Editing a nanobody against an archaeal ribonuclease VapC

Target, ribonuclease VapC from Archaea: MKGKESKLLDSSAWLSYFFGESKKIQAMVESEQLLYTSVISLFEIKRKFLREGIKDGSAALEFIKERSIVVELDEKIAEKAAAISVQKKLHAIDALIYATAIDSNAVLITGDRDFEGIDHAVVIK

Starting nanobody, numbered sequentially along the chain: EVQLVESGGGLVQPGGSLRLSCAASGRTFRIWEMAWFRQAPGQEREFVAGIDVKDGDTLYADSVRGRFTNSRDNSKNTLYLQMNSLRAEDTAVYYCAATRYIRKYLVTDPSEFQYWGQGTLVTVSS

A model of the two together, with the target as the first chain:
């Protein structure tokens, strides 16, 4: 379908998949569609697994890297995110992830309510 | 999709041994734990043994600890249950099961498992 080609899953979306909290995200991850992941989301997910003592955390991160294209943070994304953070009143990390999605021509898939009402972001409960 | 197929059930005398196999196929990268459950007539499914498919850590029900050994092939798509010193109360249909969701600890509640085999009958007759 035109206009819905690529998706970028943030850390909350990936965690929802691994913990079994969303059938909609499950369908996305288990499909053949192209997925992106910000390198920042790898940081957030690893930190959460370490804090919670989830021993299979490394296997989960390997899955994300195999299933999606990991997008690195560069100057272009960083500068775009700064403008987005100010204009949309998003916290720094959220703005960086959102800018990564925009730069990748992808729709941001998130469980974070801070993105409600923001263009090119879909909040999945 | 993940498919699980058990084999190796049969009739055995008390004190005997039996080895069950569970072959996993399909999208097996989704599996975090594999386990054996058993169900005797008129009873609910009972956890027997579980294994973390990523690191090989194992958990056993008290009733089988020391008699049963849960293991995986290094090629990692086949789960085995070595059952030694079998007793009449081990008679049941044995099911292979697998989880698709990550958990901090191995789980023992059947409701936590999303994939199930059709079962293989073990009869220990005295």
């Amino acid at each position: 379908m035109k206009g819905k080609e690529s998706k970028l899953l943030d850390s909350s979306a990936w965690l929802s998949y691994f913990f079994g909290e969303s059938k909609k995200i499950q369908a996305m991850v288990e499909s053949e569609q192209l997925l992106y992941t910000s390198v920042i989301s790898l940081f957030e997910i690893k930190r959460k697994f370490l804090r919670e003592g989830i021993k299979d955390g490394s296997a989960a991160l390997e899955f994300i890297k195999e299933r999606s294209i990991v997008v690195e943070l560069d100057e272009k994304i960083a500068e775009k995110a700064a403008a987005i953070s100010v204009q949309k009143k998003l916290h720094a990390i959220d703005a960086l992830i959102y800018a990564t999605a925009i730069d990748s021509n992808a729709v941001l898939i998130t469980g974070d309510r801070d993105f409600e009402g923001i263009d090119h972001a879909v909040v999945i409960k | 999709e993940v498919q699980l197929v058990e084999s190796g059930g049969g009739l055995v005398q008390p004190g005997g041994s039996l080895r069950l196999s569970c072959a996993a196929s399909g999208r097996t990268f989704r599996i975090w734990e594999m386990a054996w459950f058993r169900q005797a007539p008129g009873q609910e499914r009972e956890f027997v043994a579980g294994i973390d498919v990523k690191d090989g850590d194992t958990l056993y029900a008290d009733s089988v600890r020391g008699r049963f050994t849960n293991s995986r092939d290094n090629s990692k798509n086949t789960l085995y249950l070595q059952m030694n010193s079998l007793r009449a109360e081990d008679t049941a249909v044995y099911y292979c099961a697998a989880t698709r969701y990550i958990r901090k600890y191995l789980v023992t509640d059947p409701s936590e498992f999303q994939y199930w085999g059709q079962g293989t009958l073990v009869t220990v007759s005295s």

All structures and effects on binding described here are computed predictions, not laboratory measurements.

Step 1. Is the starting binder improved by W32I+K104Q? Prediction: it appears not; modelled binding worsens. The edits replace a large aromatic ring in CDR1 with a smaller branched side chain and remove a positive charge from CDR3. Neither design can be placed reliably on the target, so contacts cannot explain the loss. Both edits are dropped.

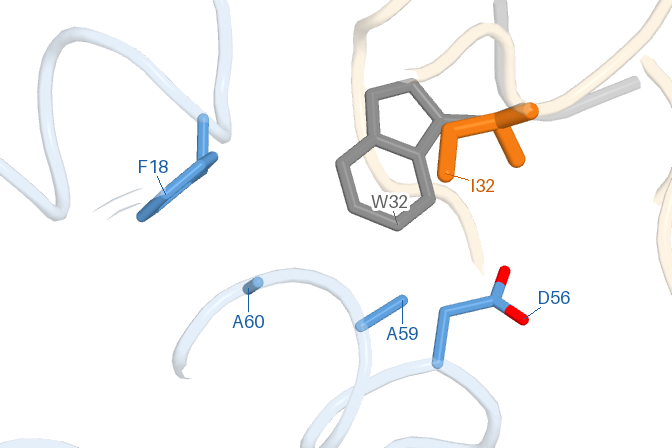
W32I with target F18, D56, A59 and A60, showing the old side chain in gray, the new one in orange and target residues in blue. Throughout, dashed lines are the polar contacts of just the one model drawn; some don't hold up in repeat predictions, and the text doesn't count them.

Step 2. Does D57F+I102V compromise binding relative to the starting design? Prediction: yes, it is expected to. An acid in CDR2 becomes aromatic, and a hydrophobic side chain in CDR3 loses one carbon. The binder's position is uncertain before and after, and the effects of the two edits cannot be separated. The starting design stays.

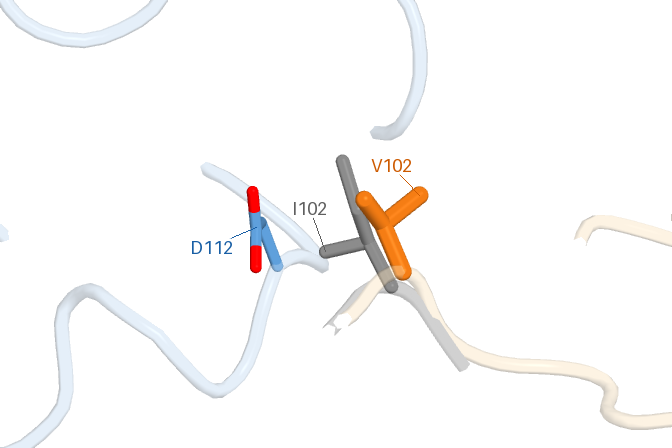
I102V with target D112, the old binder laid onto the new pose.

Step 3. Is P110E expected to raise or lower affinity? Prediction: neither; it fares about the same as the starting design. A rigid proline in CDR3 gives way to a flexible, acidic glutamate, but neither version has a dependable interface to interpret. The edit is not kept.

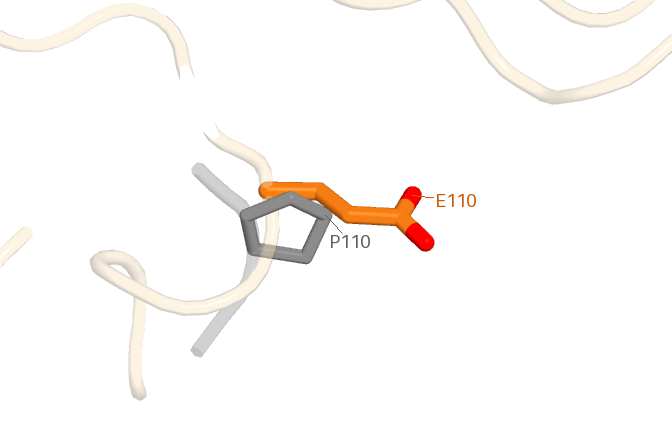
P110E, with no target residue near enough to draw.

Step 4. Is the R103Y variant better than, worse than or the same as the starting design? Prediction: worse. This CDR3 edit trades a long, positively charged side chain for a neutral aromatic one. The charge or shape of arginine may matter, though with both placements unsettled, no contact supports that inference. R103 stays.

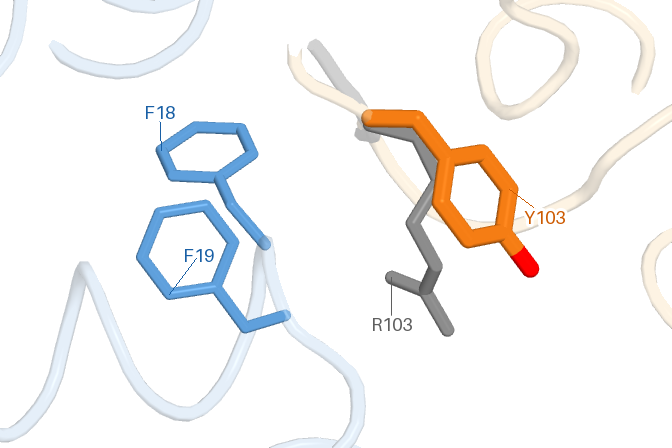
R103Y with target F18 and F19.

Step 5. Should the R27E variant bind worse than the starting design? Prediction: no, its computed binding is about the same. The edit reverses a charge in CDR1, and how the binder meets the target remains unclear, so this says little about the charge a well-defined interface would prefer here. The edit is set aside.

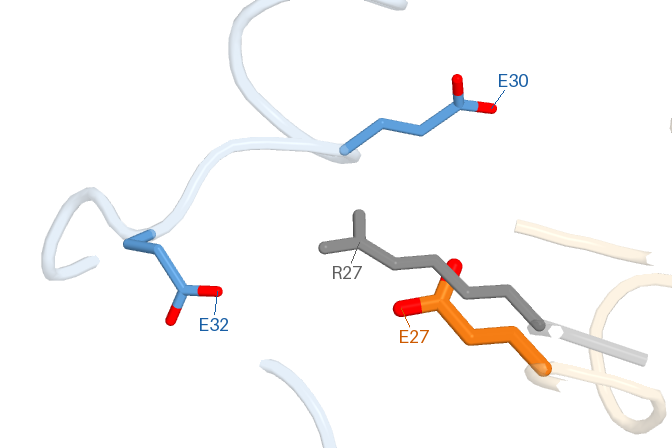
R27E with target E30 and E32.

Step 6. Is the binder improved by R100D? Prediction: it appears not; predicted binding weakens. A long basic side chain in CDR3 becomes a short acidic one, changing both reach and charge. Either could be responsible, and neither design yields contacts trustworthy enough to decide. The starting design remains the best design so far.

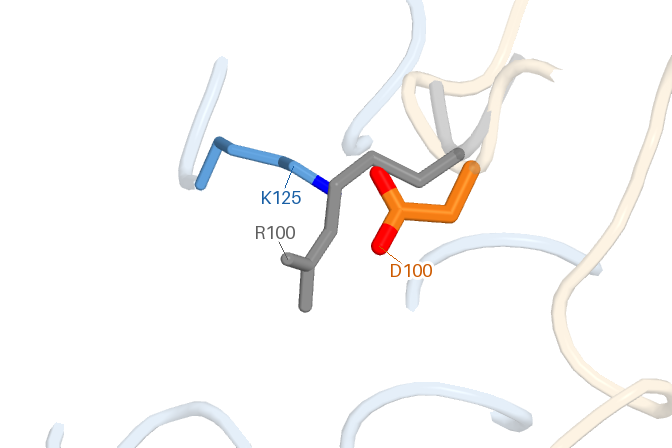
R100D with target K125, the old binder laid onto the new pose.

Step 7. Does R30Y+Y101F compromise binding relative to the best design so far? Prediction: no, it is a large computed improvement. The binder, previously without a reliable placement, now takes a defined position. Its Y30 in CDR1 rests against target Y17 and F63, while its F101 in CDR3 lies against target F19 and G20. Tyrosine plausibly suits those two aromatic helix residues better than charged arginine does, and removing the hydroxyl at binder position 101 may suit a nonpolar surface. Because the edits arrive together, neither earns the credit alone. Both are carried forward.

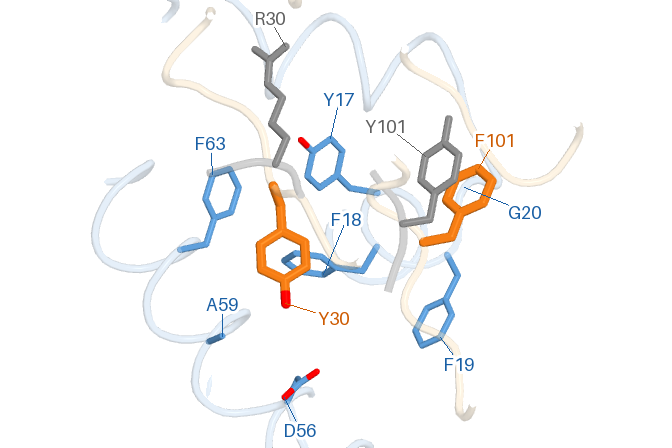
R30Y+Y101F with target Y17, F18, F19, G20, D56, A59 and F63.

Step 8. Is F29S expected to enhance or reduce affinity? Prediction: it is expected to enhance it over the best design so far. In CDR1, binder F29 only grazes target F63, and S29 does the same, so the contacts do not explain the gain. A small polar residue may serve the loop better than a bulky ring that finds little to touch on the target, but that is conjecture. F29S is kept.

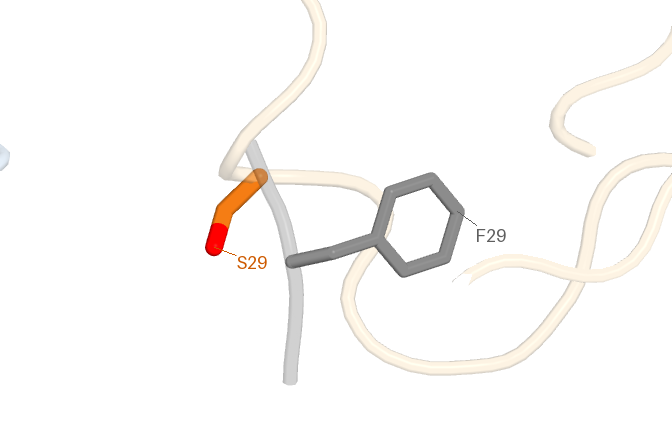
F29S, the old binder laid onto the new pose, with no target residue near enough to draw.

Step 9. Is the D52R variant better than, worse than or the same as the best design so far? Prediction: better. In CDR2, binder D52 forms a salt bridge with target K55 but sits near the like charge of target D56. R52 reverses the arrangement, bridging to D56 while lying close to the positive K55, and it also packs against both. Elsewhere, binder K54 loses its contact with target D56, and binder D55 loses its salt bridge to target K55. Since either residue at position 52 meets one attraction and one repulsion, the advantage may come from arginine's reach and added packing. D52R is carried forward.

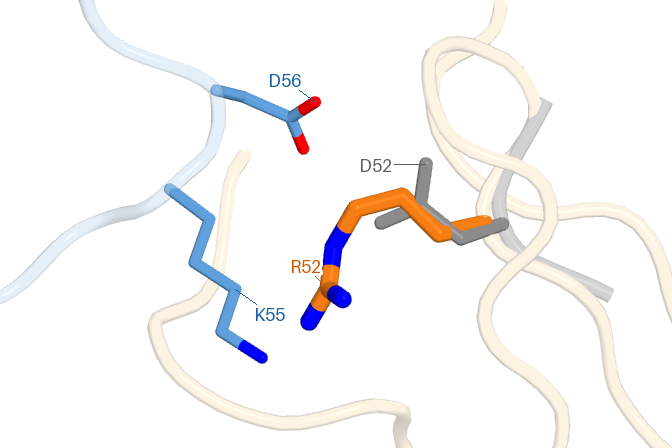
D52R with target K55 and D56.

Step 10. Should the R103K variant bind worse than the best design so far? Prediction: yes, modelled binding is far worse. Binder R103 in CDR3 hydrogen-bonds to the backbone of target F19, whereas K103 merely brushes target D56. Binder R100 also loses its packing and backbone hydrogen bond with target Y17, although binder I102 gains contacts with target F49 and D56. Positive charge alone is evidently not enough. Together with step 4, this suggests a need for the reach and hydrogen-bonding geometry of arginine's guanidinium group. R103 is retained.

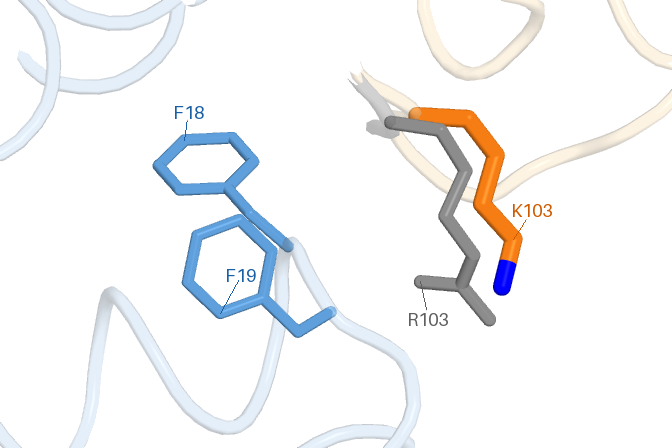
R103K with target F18 and F19.

Step 11. Is the best design so far improved by F101H? Prediction: it appears not; computed binding worsens. Both rings lie against target G20, but three contacts disappear elsewhere: binder Y30 against target Y17, the hydrogen bond from binder R100 to the Y17 backbone, and the salt bridge from binder D57 to target K55. A nonpolar ring may seat CDR3 better than the smaller, more polar histidine, a reading compatible with step 7. F101 stays.

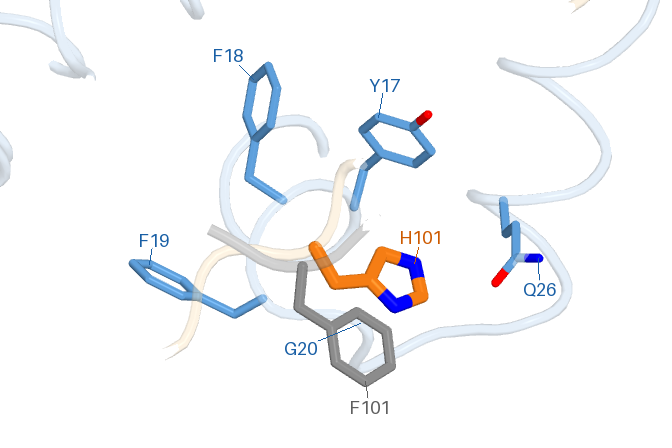
F101H with target Y17, F18, F19, G20 and Q26.

Step 12. Does E33Q compromise binding relative to the best design so far? Prediction: yes, it is expected to. Neither glutamate nor its neutral counterpart keeps a steady contact with the target from this CDR1 position, and the one gain, binder I102 against target F49, does not explain a loss. The charge might help organize the binder's own loops. The edit is dropped.

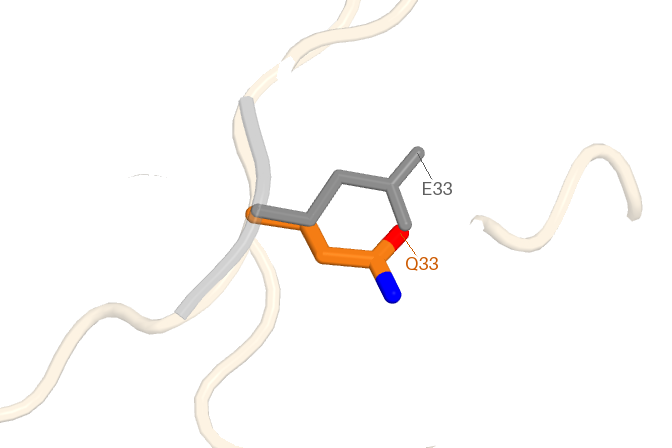
E33Q, with no target residue near enough to draw.

Step 13. Is Y30E+Y115L expected to raise or lower affinity? Prediction: it is expected to fall far below that of the best design so far. Beforehand, binder Y30 nestles against target Y17, E30 and F63, while binder Y115 in CDR3 only skims target E30. Afterwards the binder has no dependable placement. Losing an aromatic ring and putting an acid near target E30 makes Y30E the likelier cause, but this pair does not isolate it. Neither edit is kept.

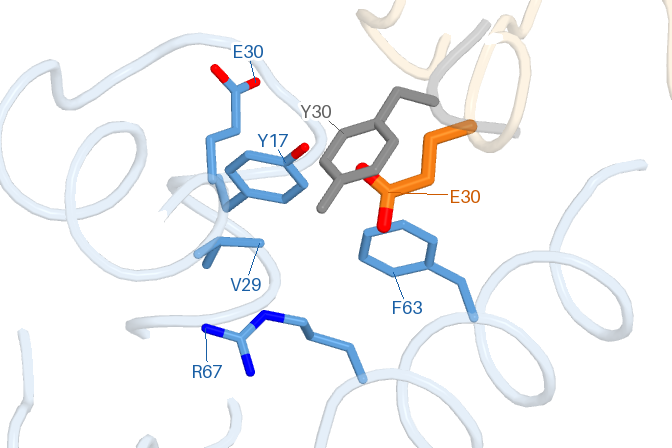
Y30E with target Y17, V29, E30, F63 and R67, the variant laid onto the earlier design's pose.

Step 14. Is the R52E+K104Y variant better than, worse than or the same as the best design so far? Prediction: far worse. Binder E52 forms a salt bridge with target K55 but gives up arginine's bridge to target D56 and its packing against both. In CDR3, binder K104 hydrogen-bonds to the backbone of target E52, while Y104 hydrogen-bonds to that residue and leans on target I54. The whole binder shifts. Its Y30 leaves target Y17 and E30, and its E1 meets target E30. Its R27 loses a hydrogen bond to the target E30 backbone and moves against target F63, near the like charge of target R67. The new contacts apparently cannot make up for the disturbed interface, though neither edit can be blamed alone. Both are dropped.

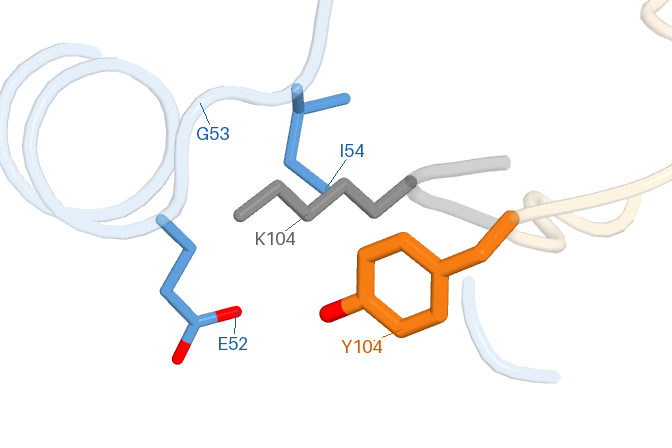
K104Y with target E52, G53 and I54.

Step 15. Should P110E, now made on the best design so far, weaken its binding? Prediction: no, modelled binding is about the same, as in step 3. Neither proline nor glutamate holds a lasting contact with the target. Binder Y30 gains a hydrogen bond to the backbone of target V29, and binder D57 loses its salt bridge to target K55, changes that may offset each other. P110 stays.

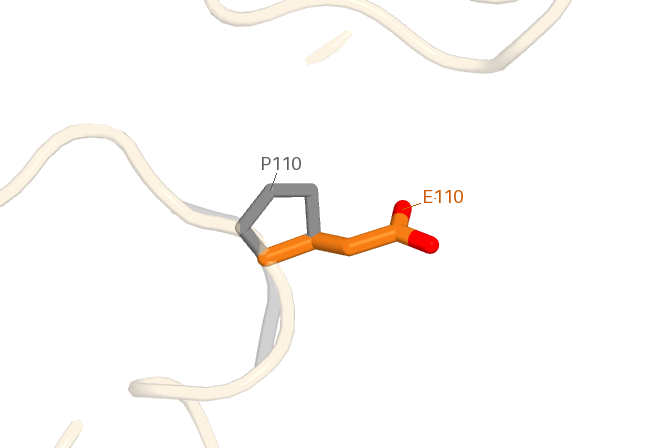
P110E, with no target residue close enough to show.

The best design overall comes from step 9 and carries F29S+R30Y+D52R+Y101F. It is predicted to bind far better than the start, through a confidently modelled interface.

Its sequence: EVQLVESGGGLVQPGGSLRLSCAASGRTSYIWEMAWFRQAPGQEREFVAGIRVKDGDTLYADSVRGRFTNSRDNSKNTLYLQMNSLRAEDTAVYYCAATRFIRKYLVTDPSEFQYWGQGTLVTVSS

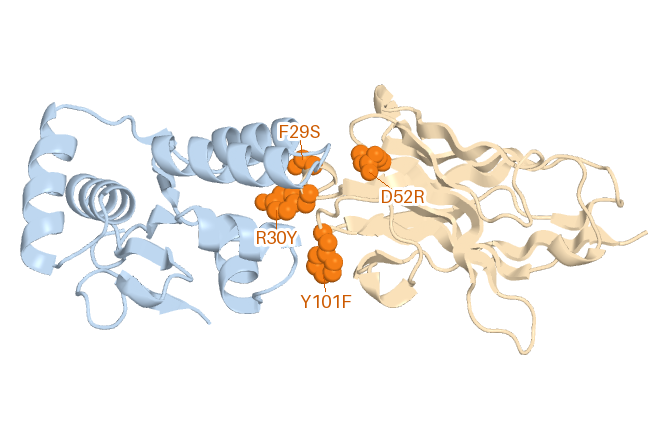
The final complex, with the target pale blue, the binder pale orange and side chains that differ from the start as orange spheres.

The predictions favor aromatic and nonpolar side chains against this target's helices and the adjoining G20. Binder Y30 covers target Y17, E30 and F63, binder W32 covers target F18, D56, A59 and A60, and binder F101 rests on G20. Binder I102 adds packing and a backbone-to-backbone hydrogen bond with target F18.

Around that core, they favor long basic side chains. Binder R52 pairs with target D56, while binder R100, R103 and K104 hydrogen-bond to the target backbone at Y17, F19 and E52, respectively. Salt bridges from binder R27 to target E32 and from binder D57 to target K55 are also present, though their individual worth is not established. At binder positions with little or no target contact, serine is preferred to phenylalanine at 29 and glutamate to glutamine at 33, while 110 accepts proline or glutamate.

The predictions disfavor lysine or tyrosine at binder position 103, histidine at 101 and aspartate at 100 or 52. Glutamate at 30 or 52 also looks worth avoiding, although that evidence comes only from paired edits.